Q: The target is a Death-on-curing family protein from Deinococci.

Target sequence: MALPSASFFYRYKGHRYPTGKLVVTLHHNALVRFGGLEGIRDAAALQSALSAPIASAGGADAYPTFFTKVAALGFRLARNHAFHDANKRTAWLAVETTLHANGYYISRPALEIEDMMVLMAAGYLSLEGFRAFLLMACNQDYTDPHL

Starting minibinder sequence: SVEDELMEILSKKPYGRVMKFFFEPAVEKARSGRPINIDSVKALQDILKSLGQPEAIELLKRFLKKNGVSEKLIED

The two are predicted to dock like this:
């Protein structure tokens, strides 16, 4: 994977967030490894997910903290069905890559991560639950309202 | 203990590793006399409700009441 590139991330309020180019590249890589039908099924759904870090509500960020923004990105990618296949795997790759680009690392077992993504995509884990997972998995104080 | 009983049940369930991931920190906080963090418990509760696990939900409620967590926060 070619990282870091200015075309793969943009900076917003002190952090790096993925561009569409990065997410589409990760989607392609997921299909090469695991198969499935390539491509964007719903461009508006993809754009909605990509916009999560900068989304606004009432003149302020809809997701005010870094971990909430990354959780919202992954949540939308996993659930909005922007791609024909590999939406859950692409969502996780996008989250993980974004965390790494900002100095955060997860070392949880692959099966635990897979189960988490399945539960979230099925609607059994909320955005808030996914944020809590990311914080705990990165060894951060998940009660800290500024993360 | 109620927390040991719940951990045993979760170990046998589909997605048990995720449910234990959310439950274990609450057990640690309770055993250290520190406040249980609500976000982790609500994540576990949401998963248990979605999977239709009434026995586990009842044990979680008993655990939370035992450790001073408001019944309002554990009510659906």
């Amino acid at each position: 994977m070619a990282l870091p590139s200015a075309s793969f991330f943009y900076r917003y309020k002190g952090h790096r967030y993925p561009t569409g180019k990065l997410v589409v590249t990760l989607h392609h890589n997921a299909l090469v490894r695991f198969g499935g039908l390539e491509g964007i099924r719903d461009a508006a759904a993809l754009q909605s997910a990509l916009s999560a870090p900068i989304a606004s509500a009432g003149g302020a960020d809809a997701y005010p903290t870094f971990f909430t923004k990354v959780a919202a990105l992954g949540f939308r990618l996993a659930r909005n069905h922007a791609f024909h296949d590999a939406n859950k795997r692409t969502a996780w790759l996008a989250v993980e890559t974004t965390l790494h680009a900002n100095g955060y690392y997860i070392s949880r077992p692959a099966l635990e991560i897979e189960d988490m993504m399945v539960l979230m995509a099925a609607g059994y884990l909320s955005l808030e639950g996914f944020r809590a997972f990311l914080l705990m998995a990165c060894n951060q104080d998940y009660t800290d309202p500024h993360l | 203990s109620v927390e040991d009983e719940l951990m045993e049940i979760l170990s046998k369930k589909p997605y048990g590793r995720v449910m234990k991931f959310f439950f274990e920190p609450a057990v640690e906080k309770a055993r250290s006399g520190r406040p249980i963090n609500i976000d982790s418990v609500k994540a576990l509760q949401d998963i248990l409700k979605s999977l239709g696990q009434p026995e586990a939900i009842e044990l979680l409620k008993r655990f939370l009441k035992k450790n001073g967590v408001s019944e309002k926060l554990i009510e659906d």

A: All structures here are computed, and each effect on binding is a prediction from how a model scores the interface, not a measurement.

Q: What does the edit R17M do in the binder's helix 2?

A: It scores below the starting design, which remains the template. Binder R17 lies against target L111 and E112 and forms a salt bridge with D115. Methionine keeps the first two contacts and reaches target P109, but has no charge to pair with D115. The lost salt bridge is the likely cost, though binder F22 also loses touch with target M116.

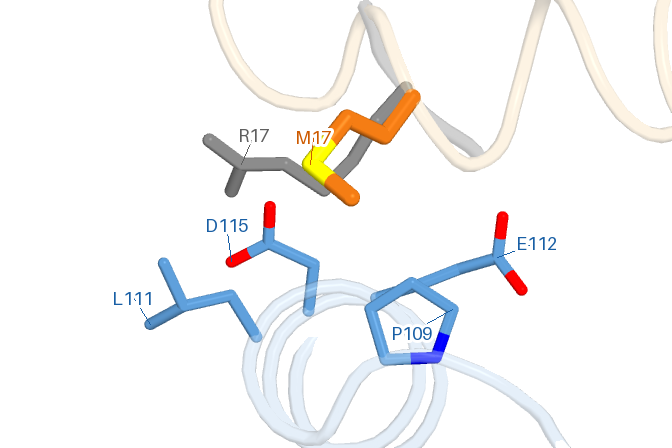
R17M is shown with the old side chain in gray, the new one in orange, and target P109, L111, E112 and D115 in blue. In every panel, a dashed line is a polar contact in that particular model; some don't hold up in repeat predictions, and the text doesn't count them.

Q: How about V18W and F22M in helix 2, with D46S in helix 3?

A: That variant is far inferior by the score. In the template, binder V18 and F22 cover a hydrophobic patch of target M116, L119, L125 and F133, while D46 only grazes the target. Tryptophan may be too large for the valine's place, but the variant cannot be placed reliably, so the cause stays open.

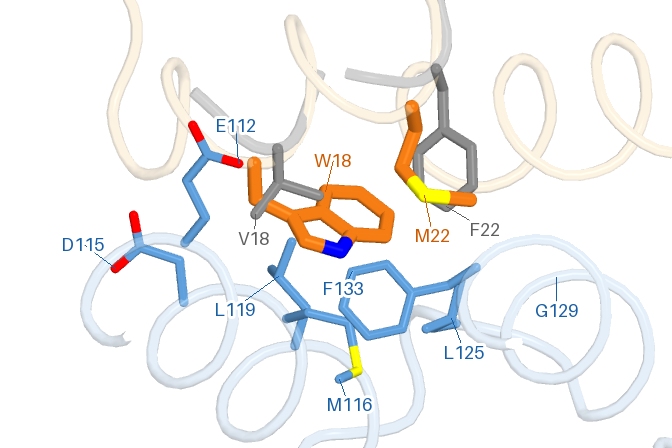
V18W and F22M appear with target residues including M116, L119, L125 and F133.

Q: And if V18W comes with the loop edits Y15S and N37F?

A: The score falls far below the template's, with no dependable binding geometry. Binder Y15 ordinarily rests on target D115, V118 and L119, and binder N37 hydrogen-bonds to target Y142. Serine would cover much less surface, and a phenylalanine side chain cannot make that bond. Either could add to any crowding from tryptophan.

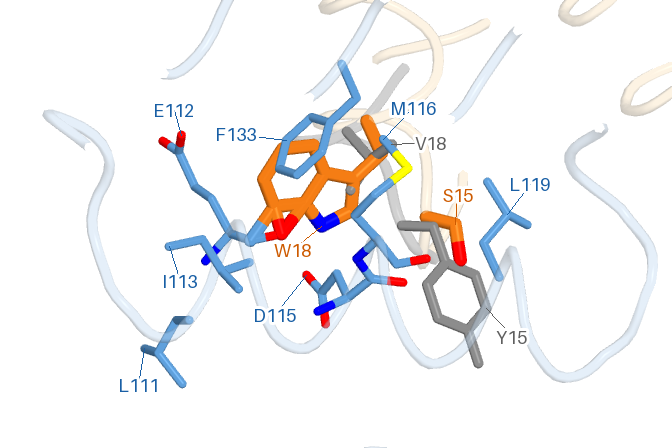
V18W and Y15S are drawn with target residues including D115, M116 and L119.

Q: What happens with S40G, D46E and S50N, all in helix 3?

A: This variant scores far above the template and replaces it, so all three edits carry forward. Binder E46, longer than aspartate, hydrogen-bonds to both the side chain and backbone of target S126. Binder N50 keeps serine's contact with target Y124 and adds a hydrogen bond to its backbone. G40, like the serine before it, only skims target M136 and Y142.

Elsewhere, binder F21, F22 and P25 gain contacts with target A137, A132 and M136, respectively, while F22 leaves M116. Loops often expose backbone groups to polar partners, so the new bonds plausibly help, but no edit can be credited alone.

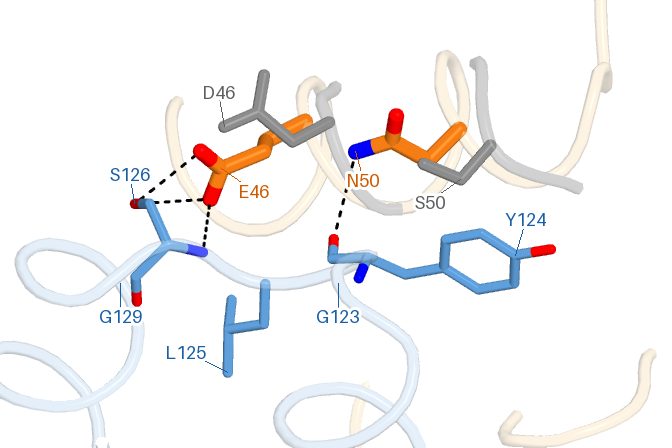
D46E and S50N are shown with target G123, Y124, L125, S126 and G129.

Q: Where does the combination of R17K, D39S and A43E land?

A: Far below the new template, and its position on the target is uncertain. Lysine keeps the charge of binder R17 but may not reproduce its salt bridge with target D115. In helix 3, binder D39 contacts target Y142, and A43 sits close to target L125 and G129, where a larger, charged glutamate might fit poorly.

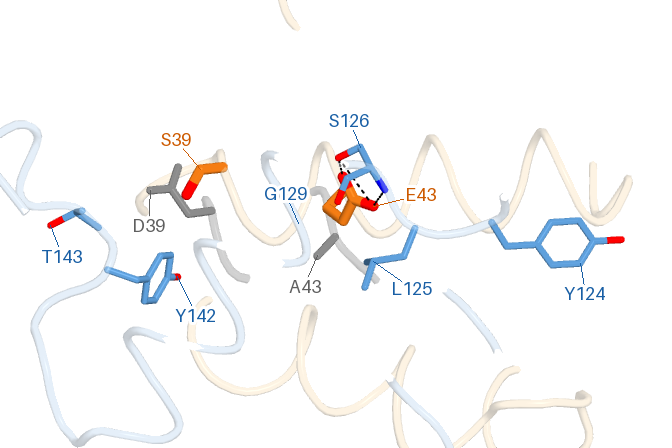
A43E and D39S appear with target residues including L125, G129 and Y142.

Q: What comes of V18N, F21K and E46L together?

A: By the score, they are far inferior to the template. No trustworthy complex emerges, so only the old contacts offer clues. Binder V18 and F21 meet hydrophobic target residues such as M116, L119 and F133, which probably suit an amide or a charge poorly. Leucine also cannot supply the hydrogen bonds that binder E46 makes to target S126.

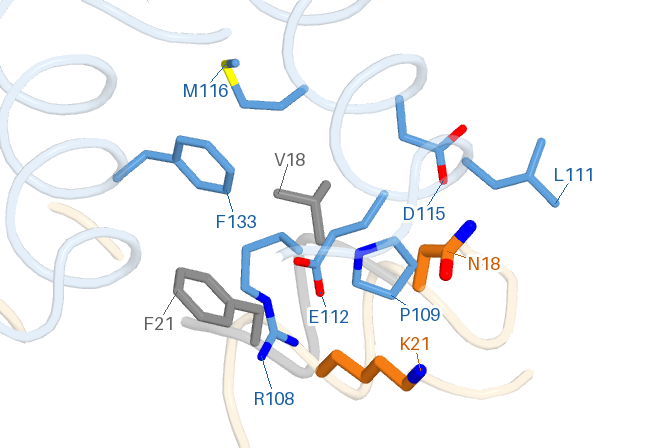
V18N and F21K, with the variant laid onto the template's pose, are shown with target residues including E112, M116 and F133.

Q: What about N50L by itself?

A: It scores far below the template. Binder L50 still lies against target Y124, but the hydrogen bond to that residue's backbone is gone. Since leucine and asparagine are broadly similar in size, this suggests that the polar amide matters here and that contact alone is not enough.

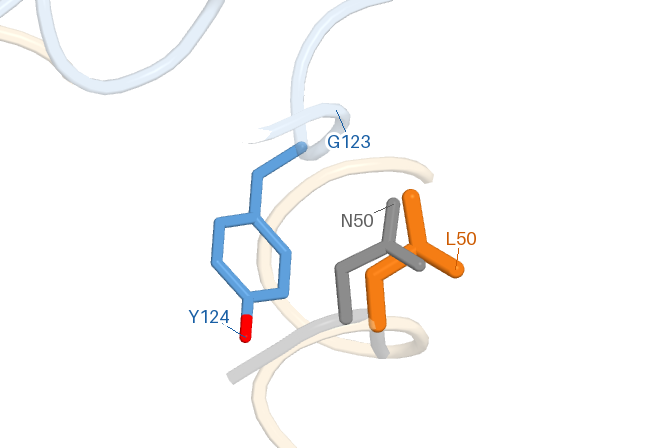
N50L is drawn beside target G123 and Y124.

Q: How does D39A compare?

A: The score is about level, and the template keeps D39. Aspartate and alanine both contact target Y142, so this binder position appears not to depend on a negative charge.

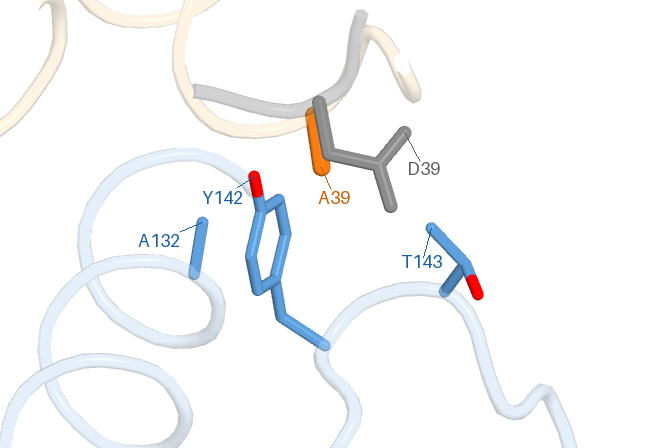
D39A is shown with target A132, Y142 and T143.

Q: Suppose the edits are R17Y, F21I and E46L?

A: Then the variant scores far below the template, without a reliable predicted arrangement. The edits remove the charge that pairs with target D115, the ring that spans target R108, E112, F133, M136 and A137, and the carboxylate that bonds to target S126. Any of these losses could matter, and their shares cannot be separated.

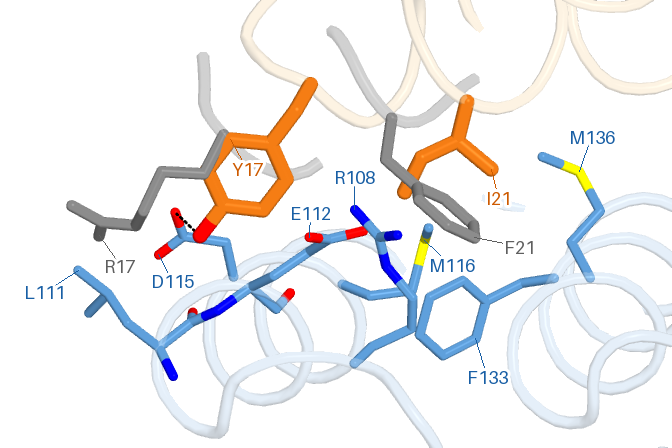
F21I and R17Y appear with target residues including D115, F133 and M136.

Q: What is the result for R17G, E46D and L51K?

A: It is far inferior by the score. Binder G17 makes a backbone hydrogen bond to target D115 in place of the salt bridge. The shorter D46 still bonds to the side chain of target S126 but misses its backbone, while K51, in helix 3, keeps leucine's contact with target Y124.

Binder Y15 also comes away from target D115, V118 and L119. New contacts from binder P14 to target L119, and from binder F21 and F22 to target M116, apparently do not compensate.

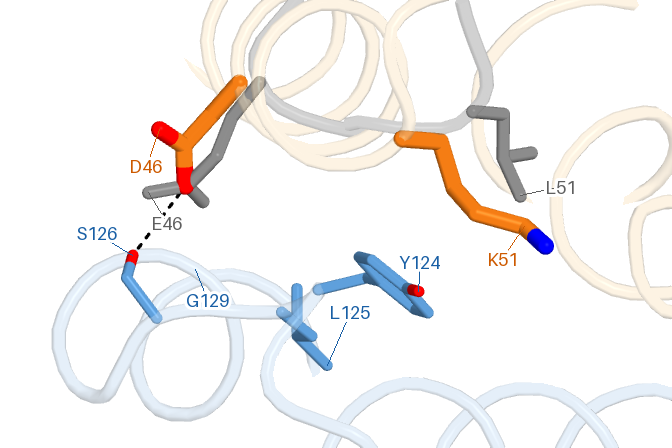
E46D and L51K are drawn with target Y124, L125, S126 and G129.

Q: And G40V?

A: That edit scores below the template. Valine rests against target M136 and Y142, which glycine hardly reaches. However, binder P25 shifts from target M136 to Y142, and binder F21 and F22 lose target A137 and A132. The added bulk seems to gain local contact at the expense of the fit of helix 2.

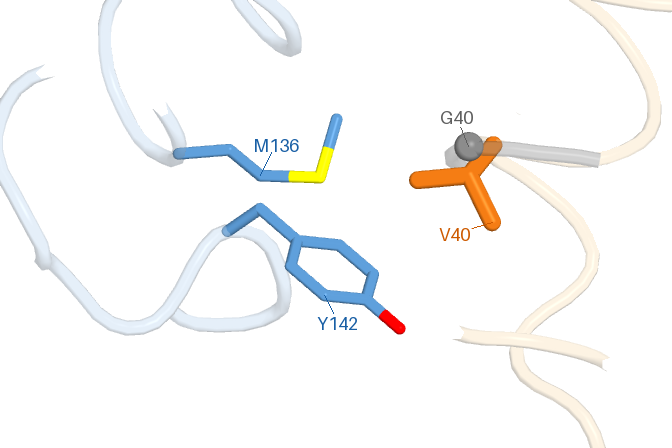
G40V is shown with target M136 and Y142.

Q: How does A43Q fare?

A: Its score is far below the template's. Binder A43 only brushes target L125 and G129, whereas glutamine presses against G129 and hydrogen-bonds to S126. Meanwhile, binder E46 loses its bond to the target S126 backbone, F21 loses target A137, and F22 trades target A132 for M116. The new hydrogen bond probably comes at the price of a more favorable arrangement around it.

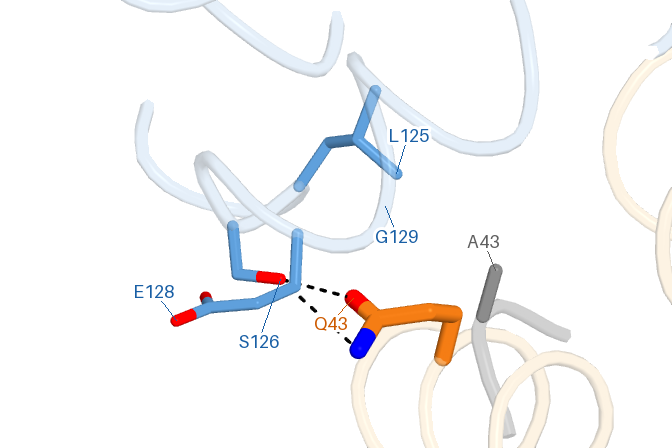
A43Q appears with target L125, S126, E128 and G129.

Q: What do Y15F, V18A and N50E do as a set?

A: They leave the variant far inferior by the score, and its contacts are too uncertain to read. Binder Y15 loses its hydroxyl, and alanine offers target M116 and L119 less surface than valine does. Glutamate also lacks the hydrogen-bond donor of binder N50, which may be what the backbone of target Y124 needs.

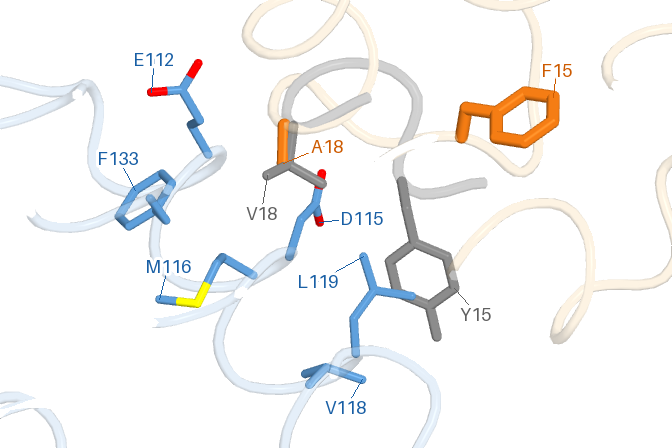
V18A and Y15F, with the variant overlaid on the template's pose, are drawn with target residues including M116, V118 and L119.

Q: What about R17H, V18F and D39V?

A: This set scores far below the template. Binder H17 touches target L111 but loses E112 and the D115 salt bridge. F18 keeps valine's partners and extends to target L125 and F133, while V39 stays against target Y142. The missing salt bridge is a reasonable suspect, given R17M, though the larger ring or the valine could contribute.

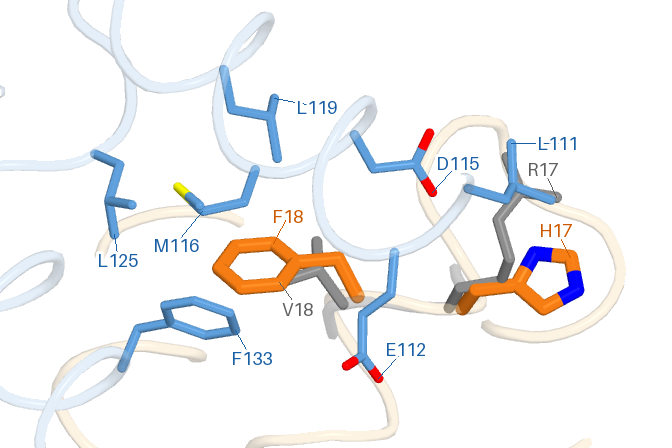
V18F and R17H are shown with target residues including L111, D115, L125 and F133.

Q: How does a variant with F21I, A43I and L51A score?

A: Far below the template, and no binding mode is predicted with confidence. Isoleucine probably cannot match the reach of binder F21 across target F133, M136 and A137, and at binder position 43 it may crowd target L125 and G129. Alanine at position 51 would offer target Y124 less surface than leucine.

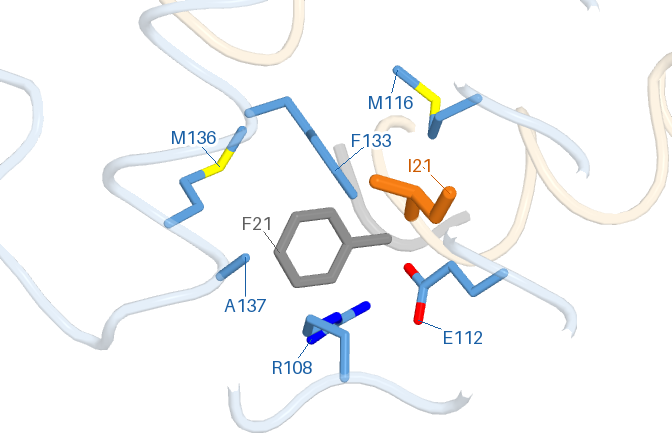
F21I appears with target residues including R108, F133, M136 and A137.

Q: What does A26Q do in helix 2?

A: It is superior by the score, so this variant becomes the template. Binder A26 has no consistent contact with the target, and glutamine makes only glancing contact with target M136. Elsewhere, the backbone of binder I36, in a loop, gains a hydrogen bond to target Y142. The benefit may therefore be indirect, as glutamine's own contact explains little.

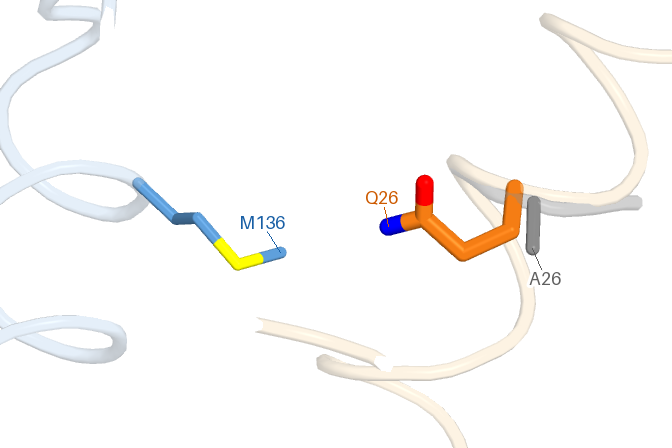
A26Q is drawn with target M136.

Q: And the combination of Y15I, N37L and L51F?

A: It scores far below the updated template. Binder I15 retains target L119 but gives up tyrosine's contacts with D115 and V118. L37 adds target M136 to its Y142 contact, and F51 adds target L119 to its Y124 contact. Yet binder I36 loses its bond to target Y142, and binder I47 loses target L119. The losses seem to outweigh the added hydrophobic contact, with no single edit isolated as the cause.

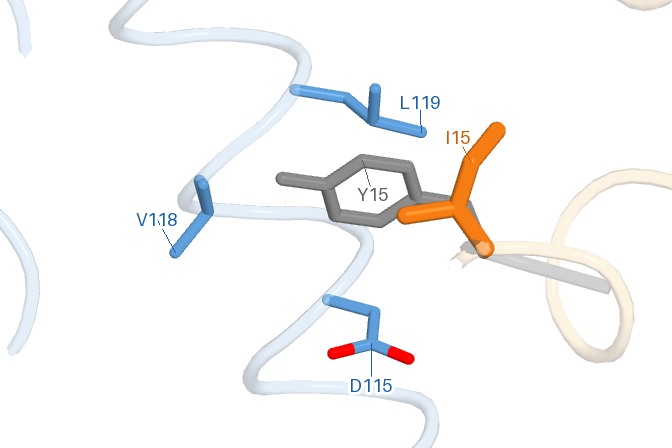
Y15I is shown with target D115, V118 and L119.

Q: What is the effect of I38A in helix 3?

A: The score is essentially unchanged, and the template keeps I38. Isoleucine only grazes target Y142 and alanine has no lasting contact with the target, which fits a position at the margin of the interface.

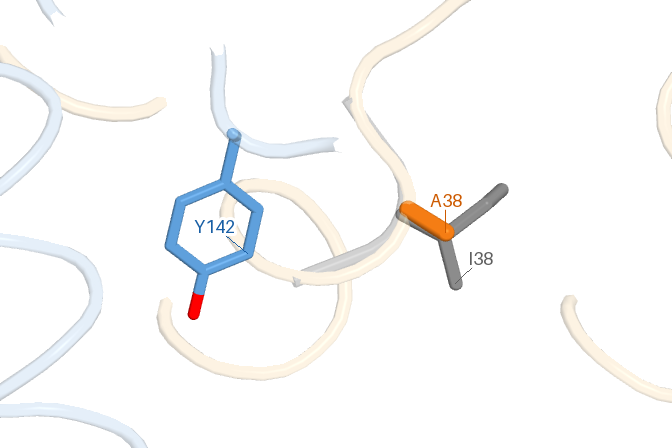
I38A appears with target Y142.

Q: Which design ranks highest overall?

A: The one carrying A26Q, S40G, D46E and S50N. It scores far above the start, and its interface is predicted with confidence.

Its sequence is: SVEDELMEILSKKPYGRVMKFFFEPQVEKARSGRPINIDGVKALQEILKNLGQPEAIELLKRFLKKNGVSEKLIED

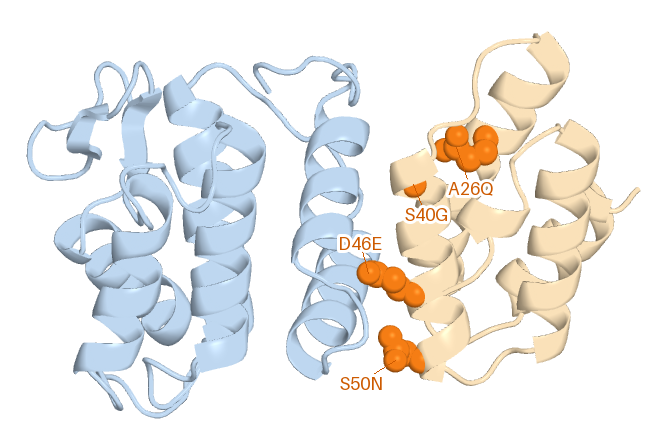
The whole final complex is shown with the target in pale blue, the binder in pale orange, and the side chains that differ from the start as orange spheres.

Q: What does this target want from a binder?

A: The predictions favor a hydrophobic center with well-placed polar contacts around it. On binder helix 2, that means a compact V18 against target M116 and L119, aromatic F21 and F22 over target F133 and M136, and R17 paired with target D115. Binder Y15 covers target V118 and L119, I47 meets L119 and L125, and L51 rests on Y124. Support for these hydrophobic choices comes from contacts and combined edits, so it is less direct than that for R17.

Along the target's loop, the predictions favor side chains that can hydrogen-bond to backbone: binder E46 for target S126 and binder N50 for target Y124. They also prefer small residues at binder positions 40 and 43, and glutamine at 26, which comes with a bond from the binder's I36 backbone to target Y142. Binder positions 38 and 39 each tolerate alanine.

They disfavor giving up the salt bridge, putting leucine in place of binder N50, and adding bulk at 40 or 43, where a new contact comes with the loss of existing ones.